Student: A tryptophan sits on a strand in the middle of this site, with several acidic residues around it. The target is the antitoxin of a RelE/RelB system from Thermoactinomycetaceae, and the binder is a nanobody, numbered sequentially rather than by an antibody scheme.

Target: MLMQPALSTDVRKNWSEFFDMVVRGKPQAVQRNRDLAMFIALPHMREILKRYRFTLEIIQEDDGSFTGELQEVDLMWNTDSIDQLKKILAQDLMEYARNYMEEFNLHFHSPNRRDHFPYVLHVLIHDNLVDIVKLIDGDLERT

Starting binder: QVQLQESGGGLVQAGGSLRLSCAASGNDSSINSMGWYRQAPGKEREFVAAITYSGYTSYADSVKGRFTISRDNAKNTVYLQMNSLKPEDTAVYYCASGGLKYWGQGTQVTVSS

Predicted complex (target, then binder):
Amino acid sequence: MLMQPALSTDVRKNWSEFFDMVVRGKPQAVQRNRDLAMFIALPHMREILKRYRFTLEIIQEDDGSFTGELQEVDLMWNTDSIDQLKKILAQDLMEYARNYMEEFNLHFHSPNRRDHFPYVLHVLIHDNLVDIVKLIDGDLERT
Amino acid sequence: QVQLQESGGGLVQAGGSLRLSCAASGNDSSINSMGWYRQAPGKEREFVAAITYSGYTSYADSVKGRFTISRDNAKNTVYLQMNSLKPEDTAVYYCASGGLKYWGQGTQVTVSS
Repeated sequence: MLMQPALSTDVRKNWSEFFDMVVRGKPQAVQRNRDLAMFIALPHMREILKRYRFTLEIIQEDDGSFTGELQEVDLMWNTDSIDQLKKILAQDLMEYARNYMEEFNLHFHSPNRRDHFPYVLHVLIHDNLVDIVKLIDGDLERT
Repeated sequence: QVQLQESGGGLVQAGGSLRLSCAASGNDSSINSMGWYRQAPGKEREFVAAITYSGYTSYADSVKGRFTISRDNAKNTVYLQMNSLKPEDTAVYYCASGGLKYWGQGTQVTVSS
């Protein structure tokens, strides 16, 4: 590994200094035996994740209803009320993201769901539904 | 990568019932949302019902109260229970994945008067 890891025993012994180096300095690798892990400050993680956004595609159905979809995570909803479309998709996305992490080994080791991980993580580092709606790109007026 | 197969279509008398199934298969057949669509001869494909990851459902006005969508995540299968069938429900029924990327081959439903 090109990045030189800190030993886990040294990190434990000097936790406050190590944490400060991560937060105010740069990402750090930690090694315990043959296992490696990384510590990354949240602002740096946001920089990594900023491109993982959702694209809302809207199809008007023959009965006058609207179908919206987020292809990045294979989610869709149909509604008569276009104003609710983005909110309902964001609510479904938050529940999916939470369950992804609760059952991480199931989802991440599923080939069709592995690529969802950076999107899921990007959702989970936000605080509320309003923030998640902002991750969904698309103009309801264009349809 | 995901393959969808519909089953359960057939010929039925008006007022009767049918249950359609849509089974997902392939290398990792997990899917988050599923929808049912139908197409009658000479008409455009129309939305019938959808079910989200969370299990929230929606229905076209023409089938509300008569059709019920459900899912079995252990089997990667979505069902459409069709009750009180009418001749205007005659169509080829398709299931589609969320994002409308993958479609089944369709199953014929014919409702005689």

Tutor: That tryptophan is target W77. All structures and binding effects here are computed, not measured.

Student: Binder G98, in CDR3, only grazes target D74 and M76. Judge G98→N: does predicted binding drop?

Tutor: Yes, sharply. No reliable pose emerges, so the contacts cannot tell us why. The starting design remains the running best.

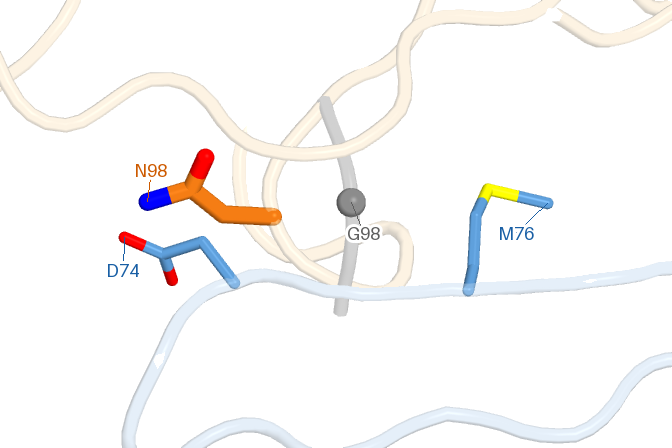
G98→N overlaid on the earlier pose near D74 and M76, with the old side chain gray, the new one orange and target residues blue. Each close-up shows one of several predicted models, with close polar atoms joined by dashes; the discussion ignores those that don't recur across predictions.

Student: In CDR1, S29 has no steady contact, while S33 rests on target L75 and M76 and hydrogen-bonds to the M76 backbone. CDR2's Y53 lies against target E95, Y96 and N99. Is binding diminished in S29→H/S33→N/Y53→D?

Tutor: Greatly diminished, the prediction says, with no dependable pose. Aspartate near target D92 and E95 may be repelled, but no mutation is isolated.

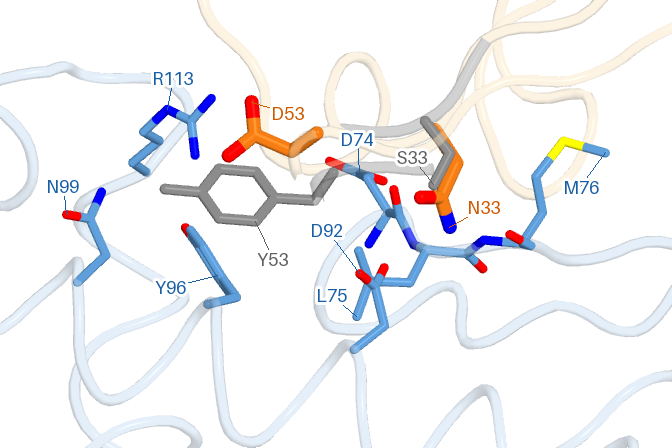
Y53→D and S33→N overlaid on the earlier pose near target L75, M76, D92 and Y96.

Student: CDR1's D28 hydrogen-bonds to target S110, and CDR2's S58 touches target W77 and N78. With D28→I/Y53→W/S58→R, would the complex be more or less stable?

Tutor: Far less stable, by prediction, and the pose is uncertain. Losing a polar contact while enlarging two interface residues may spoil the fit.

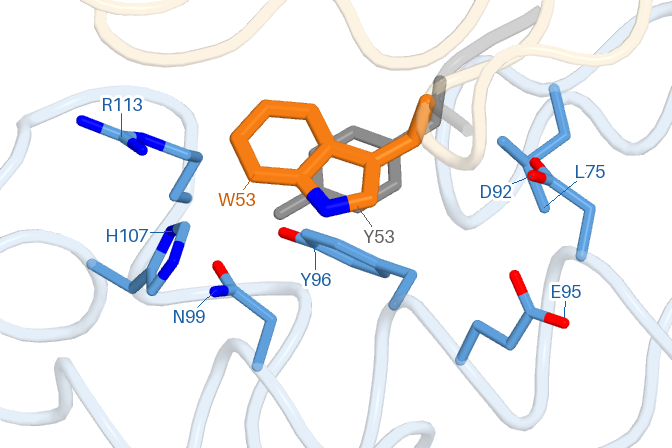
Y53→W near target L75, E95, Y96 and N99.

Student: CDR1's S30 leans on target R113, and CDR2's A50 brushes target M76. Should S30→D/A50→R/S58→W be considered a gain-of-binding candidate?

Tutor: No, it loses heavily in predicted binding and finds no convincing pose. Two bulky residues may crowd the strand carrying W77.

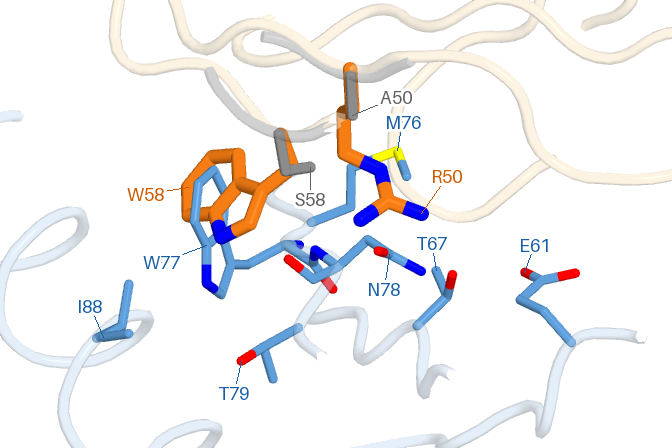
S58→W and A50→R overlaid on the earlier pose near target M76, W77 and N78.

Student: CDR2's T52 sits against target W77. Statement: T52→N would impair recognition of the target. True?

Tutor: Not true; predicted recognition improves. N52 keeps W77 and also reaches target D92, while binder S58 gains a hydrogen bond to target N78. The longer, neutral amide probably suits a spot between a ring and an acid. This becomes the running best.

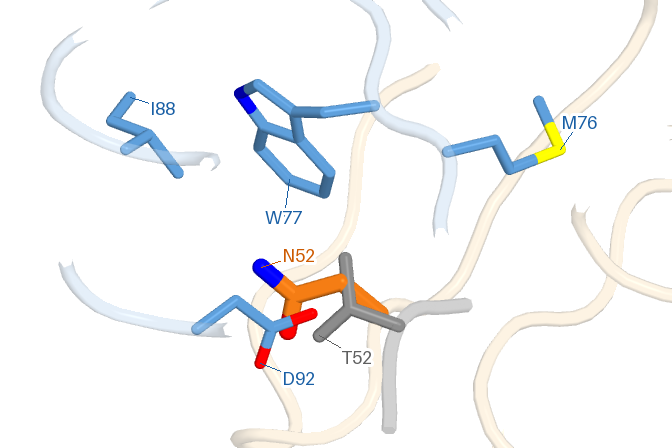
T52→N near target W77, I88 and D92.

Student: Besides that N52, CDR2's Y59 skims target D63, and CDR3's K101 forms a salt bridge with target D74. Choose one label for N52→D/Y59→F/K101→P: beneficial, detrimental or neutral.

Tutor: Strongly detrimental in the prediction, with no trustworthy pose. An acid beside D92, the removed lysine or a proline-stiffened loop could each be responsible.

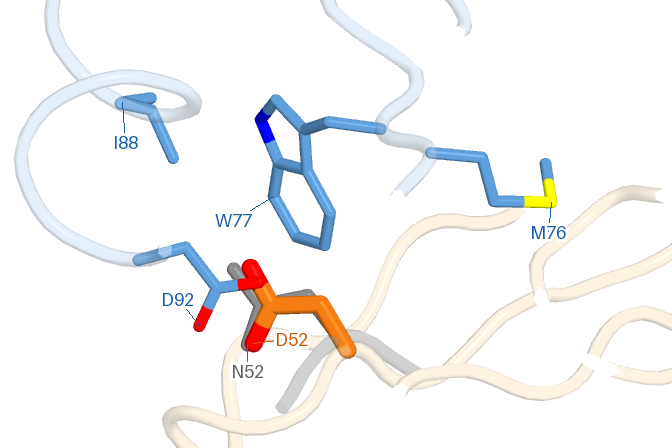
N52→D overlaid on the earlier pose near target W77 and D92.

Student: CDR3's L100 presses on target E69. Judge L100→Y: does binding drop?

Tutor: No, it is predicted to climb. Y100 lies against target I59 and T67, surfaces that probably suit a broad ring better than a carboxylate suits leucine. Binder E46 and D61 also move away from like charges on target D62 and D63, at the cost of a backbone hydrogen bond. The running best now carries N52 and Y100.

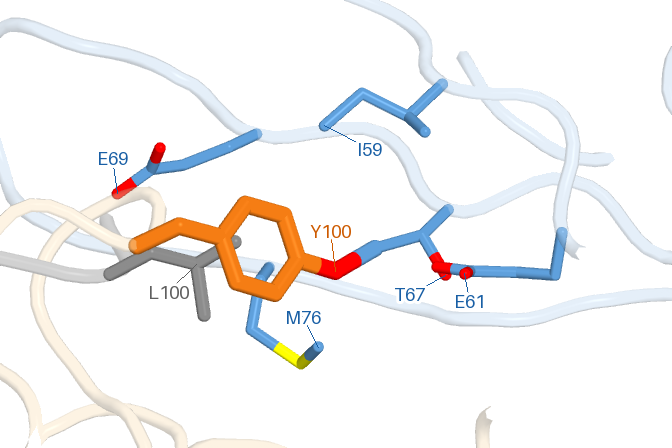
L100→Y near target I59, T67 and E69.

Student: Binder D28 now bonds to target S110 and forms a salt bridge with target R113. CDR2's T57 grazes target W77, and G98 grazes target E69 and D74. Is binding diminished in D28→S/T57→E/G98→H?

Tutor: Yes, greatly, as modelled. S28 hardly reaches the target, and E57 still only grazes W77. H98 and binder N32 settle against D74, but K101 loses its salt bridge there, and A50 leaves target M76. Losing both salt bridges plausibly outweighs the gains.

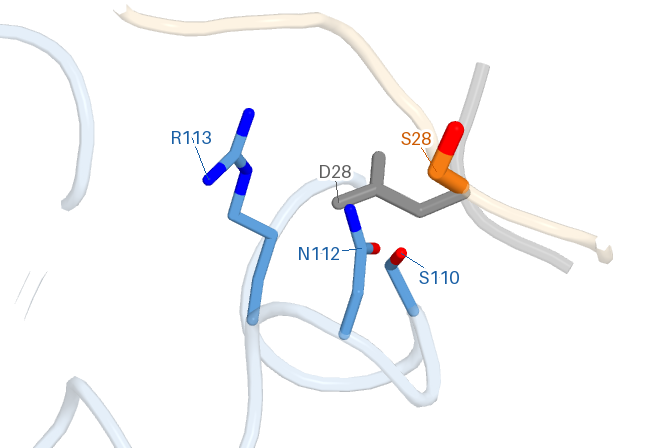
D28→S near target S110, N112 and R113.

Student: Binder Y53 touches target L75, E95, Y96 and N99, and hydrogen-bonds to N99. With Y53→F, would the complex be more or less stable?

Tutor: About equally stable in the prediction. F53 loses that bond and L75 but keeps the other contacts, suggesting the ring does most of the work in this design. The tyrosine stays.

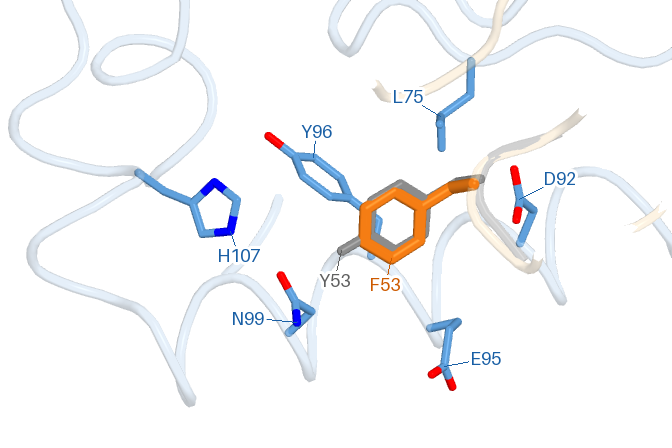
Y53→F near target L75, E95, Y96 and N99.

Student: Binder G98 still lies just beside target E69 and D74. Is G98→R a gain-of-binding candidate?

Tutor: No, it loses predicted binding. R98 touches both acids without forming a salt bridge, while K101's bridge to D74 and A50's contact with M76 disappear. Here arginine seems to displace more than it supplies, so it is not kept.

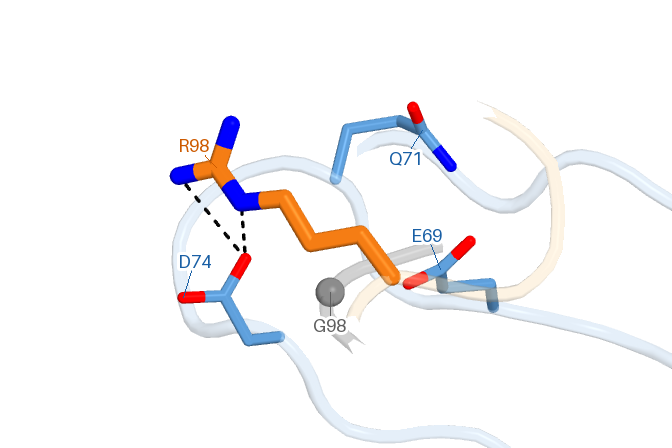
G98→R near target E69, Q71 and D74.

Student: CDR2's I51 has no steady contact, S58 touches target W77 and hydrogen-bonds to target N78, and G98 barely reaches the target. Statement: I51→Y/S58→N/G98→R would impair recognition. True?

Tutor: Not true; it is predicted to improve. Y51 just brushes W77, and N58 keeps the bonds to N78. R98 now lies against target E69 and Q71 and bonds to the Q71 backbone. Binder N32 and S33 gain bonds to target D74, though N32 gives up target V73, L75 and R113. Since arginine alone fared worse, its companions probably help the loops settle differently, but their shares are unknown. All three join the running best.

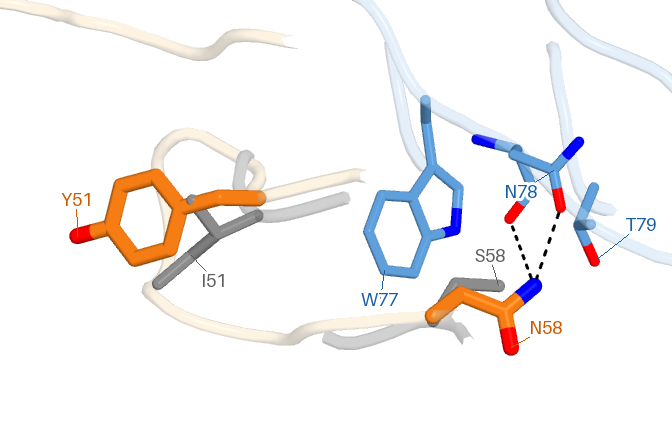
S58→N and I51→Y near target W77, N78 and T79.

Student: Take that R98, resting on target E69 and Q71. Is R98→N beneficial, detrimental or neutral?

Tutor: Detrimental, by prediction. N98 trades Q71 for target M76 and the L75 backbone. Binder Y37 and G99 lose hydrogen bonds to E69, and Y100 leaves target I59. In this setting, arginine apparently holds CDR3 in place better.

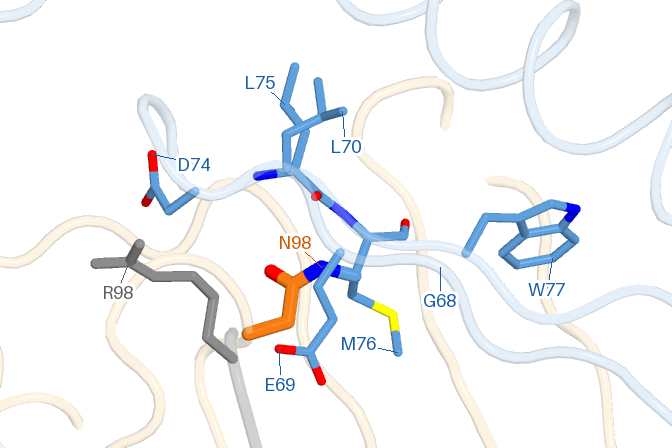
R98→N near target E69, L75 and M76.

Student: Binder Y53 now touches target L75, D92, E95 and Y96, still bonding to N99. Judge Y53→F in this background: does binding drop?

Tutor: Yes, predicted binding drops. F53 stays on the helix but loses the N99 bond. Despite new contacts with D92, the bonds from binder S54 to target E95 and binder Y37 to target E69 also go. The hydroxyl, dispensable earlier, may help position this version of the interface.

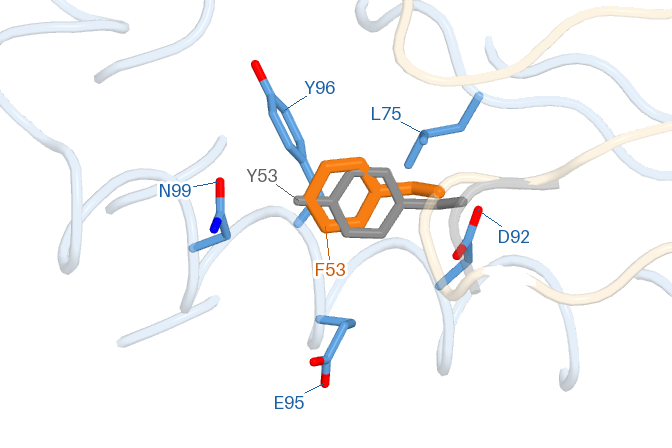
Y53→F near target D92, E95, Y96 and N99.

Student: Binder S33 bonds to the backbone of target D74 and M76, CDR2's Y56 lies on target W77, and the backbone of CDR3's G99 bonds to target E69. Is binding diminished in S33→Y/Y56→I/G99→R?

Tutor: Yes, severely in the prediction, with no credible pose. Two small residues at close contacts become large, and W77 loses an aromatic partner; any of these could matter.

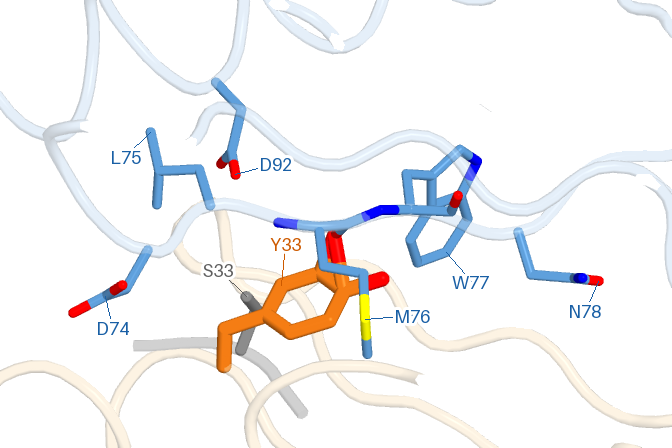
S33→Y near target D74, L75, M76 and W77.

Student: Binder A50 nestles against target M76 and W77. With A50→G, would the complex be more or less stable?

Tutor: Much less stable, as computed. G50 makes no steady contact, and although N32 regains its earlier partners, the bonds from S33 to target D74 and Y37 to target E69 vanish. The methyl group probably fills a small hydrophobic gap that seats the binder.

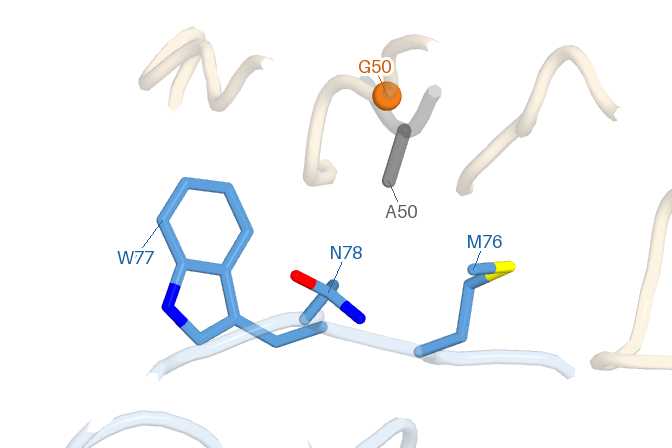
A50→G near target M76, W77 and N78.

Student: At that same contact with target M76 and W77, should A50→Y be considered a gain-of-binding candidate?

Tutor: No, the predicted loss is large, and no reliable pose remains. A space that suits a methyl is probably too tight for a ring.

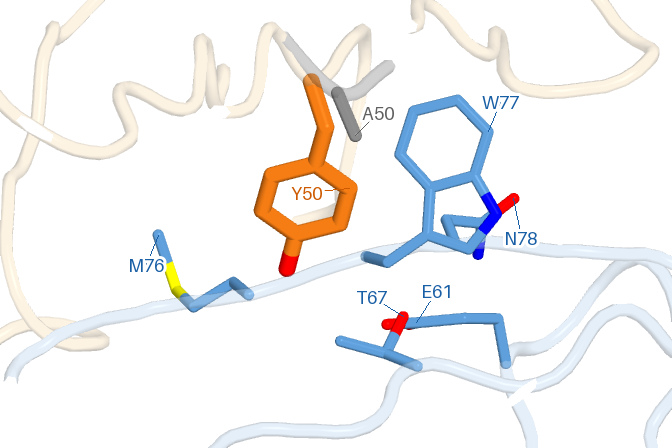
A50→Y near target M76, W77 and N78.

Student: Binder G99 meets target E69 through its backbone. Statement: G99→E would impair recognition. True?

Tutor: True, predicted recognition is badly impaired. E99 ends up against target N112 and D74, the latter a like charge. Binder Y37 loses E69, R98 loses its Q71 bond, and Y100 loses I59. Repulsion, or the loss of glycine's flexibility, probably displaces CDR3.

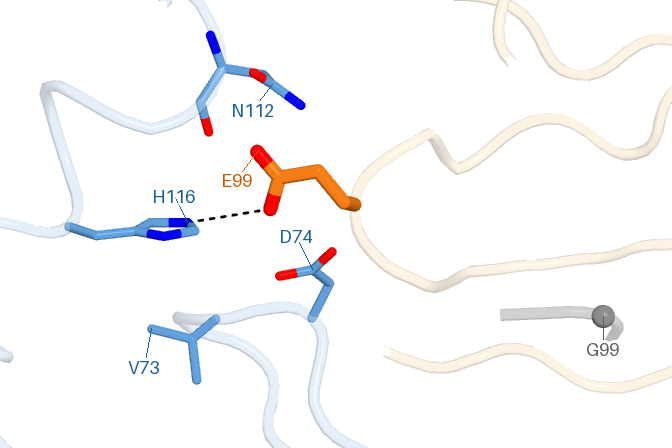
G99→E, with the old binder overlaid on the new pose, near target D74 and N112.

Student: Which design comes out best overall?

Tutor: The one carrying I51→Y/T52→N/S58→N/G98→R/L100→Y. Its modelled interface is confident, and its predicted binding is far better than the start's.

Final binder: QVQLQESGGGLVQAGGSLRLSCAASGNDSSINSMGWYRQAPGKEREFVAAYNYSGYTNYADSVKGRFTISRDNAKNTVYLQMNSLKPEDTAVYYCASRGYKYWGQGTQVTVSS

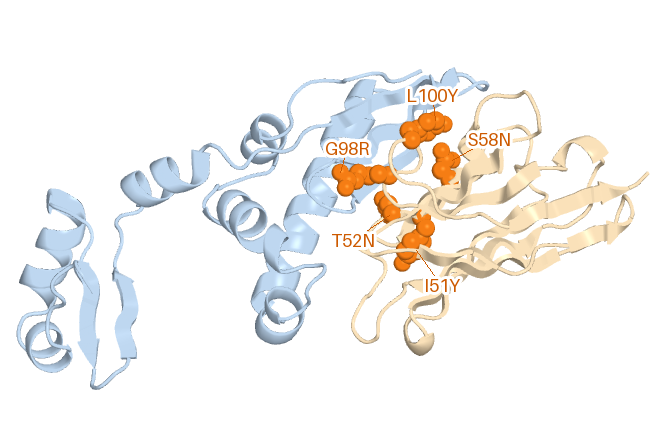
The whole final complex, with the target pale blue, the binder pale orange and side chains that differ from the start as orange spheres.

Student: So what does this target want from a binder?

Tutor: The predictions favor a close fit around target M76 and W77: alanine at binder position 50, asparagine at 52, and Y56 and N58 alongside, with N58 bonding to target N78. Binder N32 and S33 supply small polar groups for target D74 and the neighboring backbone. Against the helix, they favor tyrosine at 53, with S54 bonding to target D92 and E95.

In CDR3, they favor glycine at 99, which joins framework Y37 in bonding to target E69, and tyrosine at 100, which ends up on target I59 and E61. Arginine at 98 is favored only in the design that also has Y51 and N58.

The predictions argue against shrinking or greatly enlarging position 50, and against an acid at 99. Less certainly, since those mutations come in groups, they discourage acids at 52 and 53 and bulky residues at 33 and 58.